# Substitutions in a minibinder against CheX

The target was the chemotaxis protein CheX from Bacillaceae.

Target sequence: MSTTVSNTLEDLHGSTIESIKQVLPIPHENITAPELRSELTCQFGVLVGITGSINGKVLYKSDVDFFSSVGELMFGMELEGDMLKSFAGELGNMISGGLCTNVFSKGMTIDITAPTIMEGNMSLSGFKEAIEIVMIFQGGKKLEIGLMID

Starting minibinder sequence: MSKKNKKKLKKMVEVASEEIKENYGVDLEDYDVDDDEDAEILFGYLAEYAKYLSEGFGDLFKKLIKELKEAQ

A model of the two together, with the target as the first chain:
Amino acid sequence: MSTTVSNTLEDLHGSTIESIKQVLPIPHENITAPELRSELTCQFGVLVGITGSINGKVLYKSDVDFFSSVGELMFGMELEGDMLKSFAGELGNMISGGLCTNVFSKGMTIDITAPTIMEGNMSLSGFKEAIEIVMIFQGGKKLEIGLMID
Amino acid sequence: MSKKNKKKLKKMVEVASEEIKENYGVDLEDYDVDDDEDAEILFGYLAEYAKYLSEGFGDLFKKLIKELKEAQ
Repeated sequence: MSTTVSNTLEDLHGSTIESIKQVLPIPHENITAPELRSELTCQFGVLVGITGSINGKVLYKSDVDFFSSVGELMFGMELEGDMLKSFAGELGNMISGGLCTNVFSKGMTIDITAPTIMEGNMSLSGFKEAIEIVMIFQGGKKLEIGLMID
Repeated sequence: MSKKNKKKLKKMVEVASEEIKENYGVDLEDYDVDDDEDAEILFGYLAEYAKYLSEGFGDLFKKLIKELKEAQ
């Protein structure tokens, strides 16, 4: 990588990964290096806004089966439709809340917005800097994370 | 309760059982999901388990309990 990730994004990156490990009941097998992006795409995911010391957004995207599998592990039931979307939103809220806690120890104070469910074929741009990370879990399941600074 | 819904109840009980045992001293596996009276007791303990989750997950878990009870 010839272009370096900013210190701000590095702190967000580490804090987000730590929160995902704490919230998700599934052990990860691999985490990719963060890759700079000028555009992010999304078919299904949860978008959470960040305000305060940093203004930006976090995107947690995966296929529906990933979120359904996590929900079944946590609640004992297969989730579908609106219940699955509510679960995905709350999962994004919990991960982002943990992110807020983790960055506070690094001297940053941020707040998060209510989660927004993204469904369709969407493209996000207009941010000043963004990275994308892929977490790979048992069974080949993936969670893709987009960290964006405005 | 249908056989499908009893299976769902069993899975929810498995998820809650350790926490309920630690905090209430109750072993949920002593209750029989096939017995209507025991099922009602289990629903009660599942509602207590929801209080140990985050507010958002707790609310969602309570909705799942209600959905399962109403489906009979």

All structures and binding outcomes described here were predicted computationally, and none was measured.

## E29D

E29D was predicted to bind CheX about as well as the starting design, which remained the reference. Binder position 29 lay in a loop, where neither glutamate nor the shorter aspartate made a steady target contact.

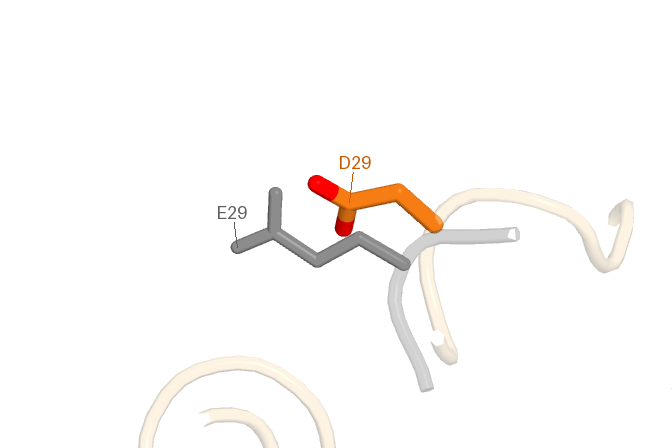
E29D, with the old side chain gray and the new one orange; target residues, blue in the close-ups, are too distant to be drawn here. Dashes in these pictures mark polar contacts in a single prediction; the text follows the consensus of the predictions, so the two can differ.

## E67D

With E67D, predicted binding held steady, and the reference was kept. E67, on the binder's third helix, only grazed target M83. Aspartate retained the charge but lost this contact, which apparently contributed little.

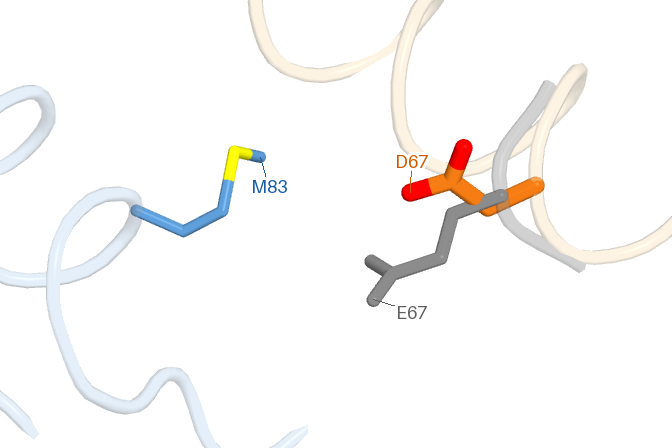
E67D beside target M83.

## L64V

Benchmarked against the reference, L64V ranked far lower for predicted binding and was discarded. L64, also on the third helix, had packed against target F75, M77, L79 and M83. The candidate could not be placed reliably on CheX. Valine is shorter and branches near the backbone, so it may have failed to reach across this hydrophobic patch.

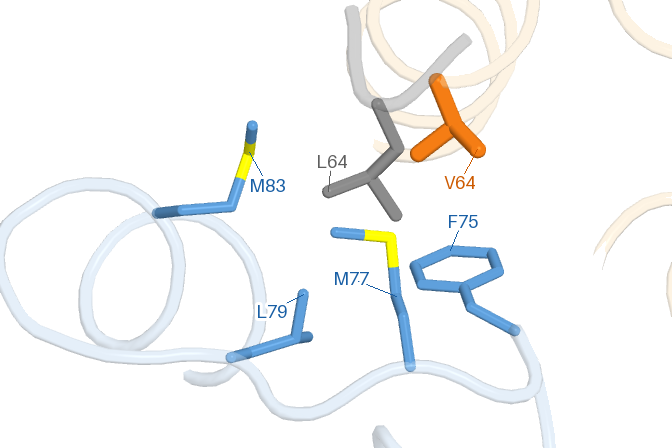
L64V with target F75, M77, L79 and M83.

## L64F

The L64F candidate was predicted to be a far worse binder than the reference and was not retained. No dependable model of the complex emerged. Phenylalanine is hydrophobic and larger than leucine, so greasy bulk alone seemed insufficient for the patch between target F75 and M83.

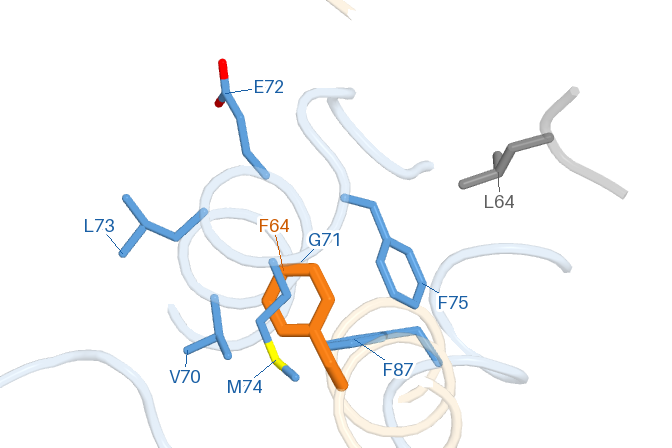
L64F laid onto the earlier design's pose, near target M74, F75 and F87.

## L53F

L53F improved predicted binding and became the reference. On the binder's second helix, L53 had only brushed target F75, whereas F53 packed against it. The larger ring probably closed a gap and supplied an aromatic partner for the target's phenylalanine.

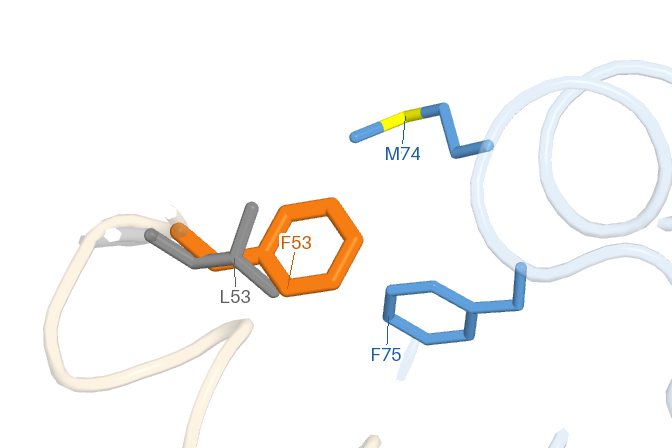
L53F with target M74 and F75.

## F57Y

Compared with the L53F reference, F57Y ranked far lower for predicted binding and was dropped. F57, on the third helix, had nestled among target M74, F75, F87, E90, L91 and M94. With tyrosine, the binding arrangement became uncertain. The added hydroxyl probably crowded this mostly nonpolar pocket or was buried without a hydrogen-bonding partner.

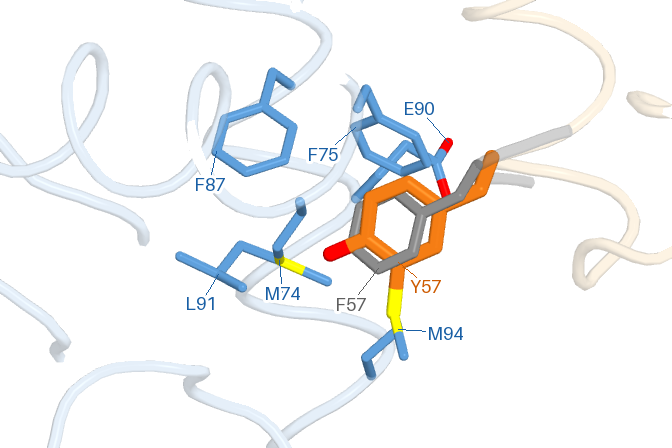
F57Y with target M74, F75, F87, E90, L91 and M94.

## L64Y

L64Y was predicted to bind better than the reference and was carried forward alongside L53F. Y64 kept leucine's packing against target M77 and L79, gave up that against F75, and formed a hydrogen bond to the backbone of target E78. A polar tip anchored to this loop could explain why tyrosine fared differently from phenylalanine, although phenylalanine had been tried before L53F was present.

Contacts also shifted elsewhere. Binder K8 moved from target M77 to E78, binder M12 gained target G76, and binder Y49 gained target F75. Binder S54 and L60 lost their packing against target M94 and F75, respectively. The gain may therefore have partly reflected a resettled interface.

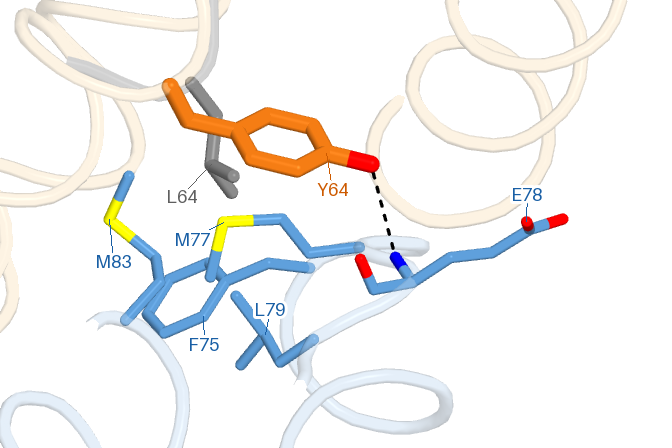
L64Y with target F75, M77, E78, L79 and M83.

## K11R

K11R left predicted binding about level and was not adopted. In the reference, K11 on the binder's first helix packed against target G76. Arginine preserved this contact and formed a salt bridge with target E72, as lysine had in the starting design. Such surface ion pairs compete with water, which may explain the lack of benefit.

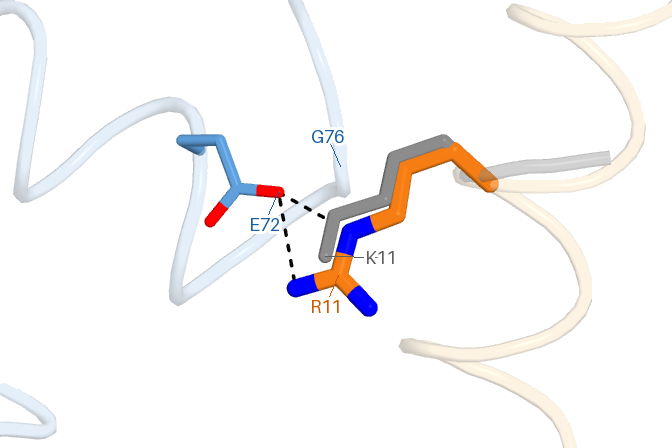
K11R with target E72 and G76.

## K8E

Set against the reference, K8E ranked far lower for predicted binding and was rejected. K8, on the first helix, had rested against target E78, and the candidate had no reliable docked position. Reversing the charge probably replaced a favorable electrostatic pairing with repulsion between two glutamates.

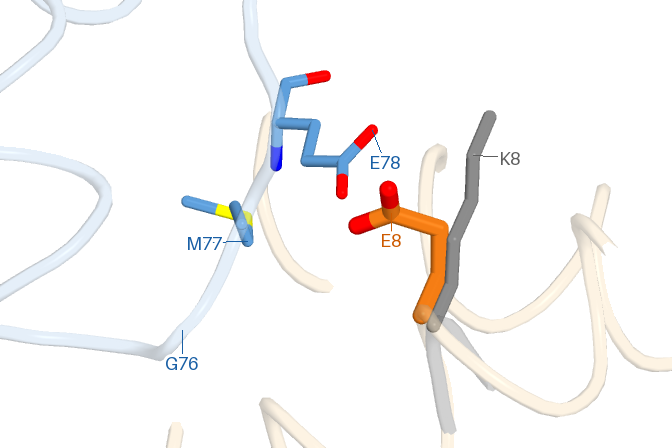
K8E laid onto the earlier design's pose, near target G76, M77 and E78.

## E67K

The E67K candidate was a better predicted binder than the reference and replaced it. Lysine, like glutamate, only skimmed target M83, so direct contacts did not explain the gain. A positive charge may have suited the acidic residues in this region of CheX, such as E78 and D82.

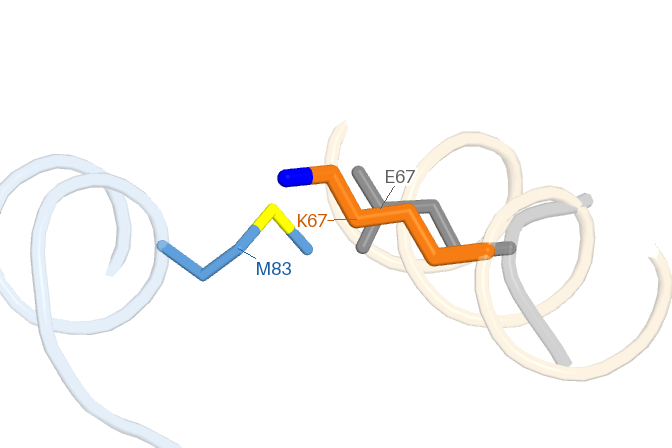
E67K beside target M83.

## K11R with K67 present

When K11R was tried on the reference carrying E67K, predicted binding again held steady, and lysine was kept. As before, R11 packed against target G76 and added a salt bridge to target E72 without an evident advantage.

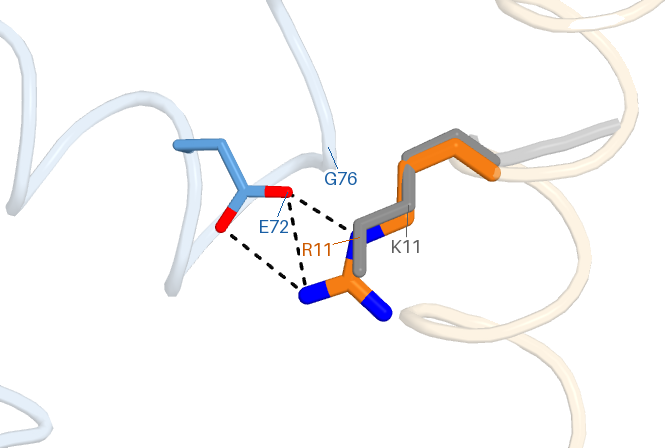
K11R with target E72 and G76.

## D59S

Relative to the reference, D59S ranked far lower for predicted binding and was discarded. D59 had made no steady target contact, yet the candidate could not be modelled confidently on CheX. The contacts did not account for this. Aspartate may have stabilized the early part of the third helix, which carried binder F57 and L60.

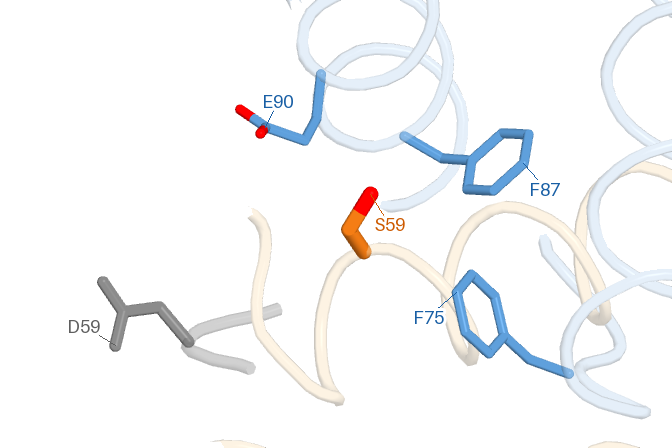
D59S laid onto the earlier design's pose, near target F75, F87 and E90.

## Y64I

Y64I was predicted to bind far worse than the reference, so tyrosine stayed. Y64 had packed against target M77, L79 and M83 while hydrogen bonding to the E78 backbone. Isoleucine cannot make that bond and gave no trustworthy complex. Like valine, it branches near the backbone, a shape that may suit this helical position poorly.

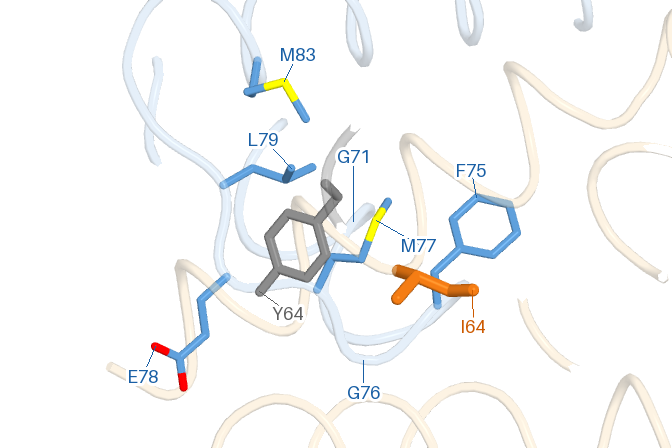
Y64I laid onto the earlier design's pose, near target M77, E78, L79 and M83.

## L60V

With L60V, predicted binding deteriorated sharply, and the reference was unchanged. L60 lay between F57 and Y64 on the third helix and packed against target M83 and F87. The candidate's placement was uncertain. Valine probably left a gap in this hydrophobic row, and its weaker preference for helices may have added to the cost.

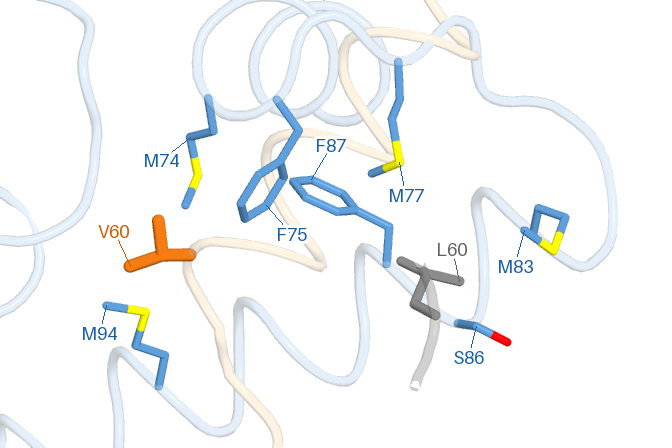
L60V laid onto the earlier design's pose, near target F75, M83 and F87.

## V15E + E29S + Y64M

Benchmarked against the reference, V15E + E29S + Y64M ranked far lower for predicted binding, and none of the three was kept. No reliable complex was obtained. Binder V15 had packed against target F75 and G76, where a glutamate would bring charge onto a nonpolar surface. Methionine at 64 could not reproduce the tyrosine hydrogen bond, while E29 had no steady contact to lose. The effects could not be separated.

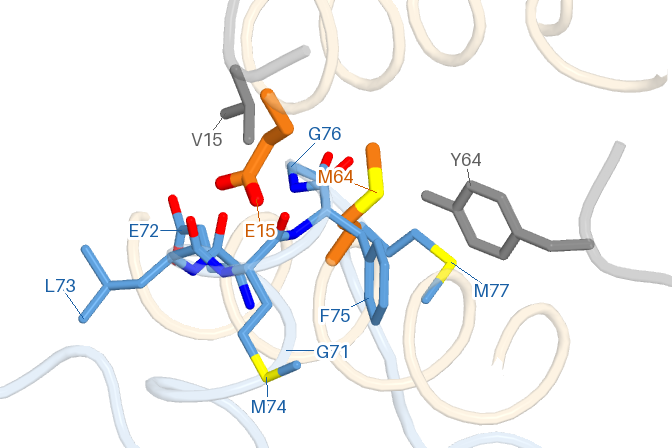
Y64M and V15E laid onto the earlier design's pose, near target F75, G76 and M77.

## K11R + M12N + Y64R

The K11R + M12N + Y64R candidate was a far worse predicted binder than the reference and was dropped. Its position on CheX was unresolved. Asparagine shortened and polarized binder residue 12, which had packed against target G76, and arginine at 64 replaced a ring with a charged group beside target M77, L79 and M83. Since K11R alone had been neutral, these two were the likelier causes, but neither was isolated.

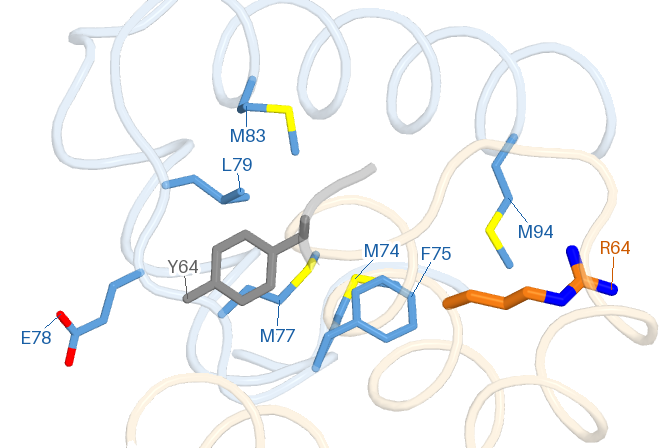
Y64R laid onto the earlier design's pose, near target M77, E78, L79 and M83.

## K11R + E19F + K63R

K11R + E19F + K63R improved predicted binding, and all three were carried forward. R11 again paired with target E72 and packed against G76. Binder position 19, on the first helix, made no steady target contact as either residue, although E19F removed a negative charge. On the third helix, R63 kept lysine's packing against target M83 and added a hydrogen bond to target S86. That bond was a plausible contributor, particularly as K11R alone had changed little, but no single substitution could be credited.

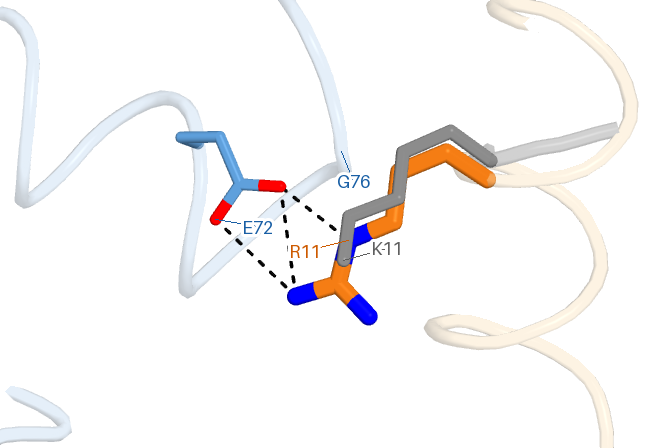
K11R with target E72 and G76.

## Final design and interface preferences

This last candidate was the best overall. It carried K11R + E19F + L53F + K63R + L64Y + E67K, had a confidently modelled interface, and ranked far above the starting design for predicted binding.

Final sequence: MSKKNKKKLKRMVEVASEFIKENYGVDLEDYDVDDDEDAEILFGYLAEYAKYFSEGFGDLFKRYIKKLKEAQ

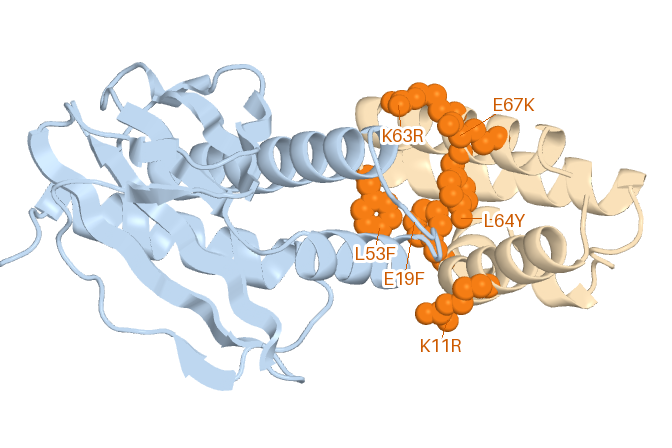
The final complex, with the target pale blue, the binder pale orange and side chains that differ from the start as orange spheres.

The predictions favored close hydrophobic packing around target F75 and the neighboring methionines. Binder position 57 called for phenylalanine in the pocket lined by target M74, F75, F87, E90, L91 and M94. A second phenylalanine at 53 covered target M74, F75 and M94, and leucine at 60 spanned target M83 and F87. Binder V15, Y49 and A50 also packed against F75, though their individual contributions were untested. At 64, tyrosine was preferred, combining packing on target M77, L79 and M83 with a hydrogen bond to the E78 backbone.

Around this core, the predictions favored lysine at binder positions 8 and 67 and accepted either lysine or arginine at 11. Binder Y49, S54 and R63 made hydrogen bonds to the target's M74 backbone, E90 and S86, respectively, none of them tested in isolation. The predictions argued against a hydroxyl on the ring at 57, valine at 60, valine, isoleucine or phenylalanine at 64, and glutamate at 8 facing target E78. They also favored keeping binder D59 over serine, a sign that a residue without steady target contacts can still matter.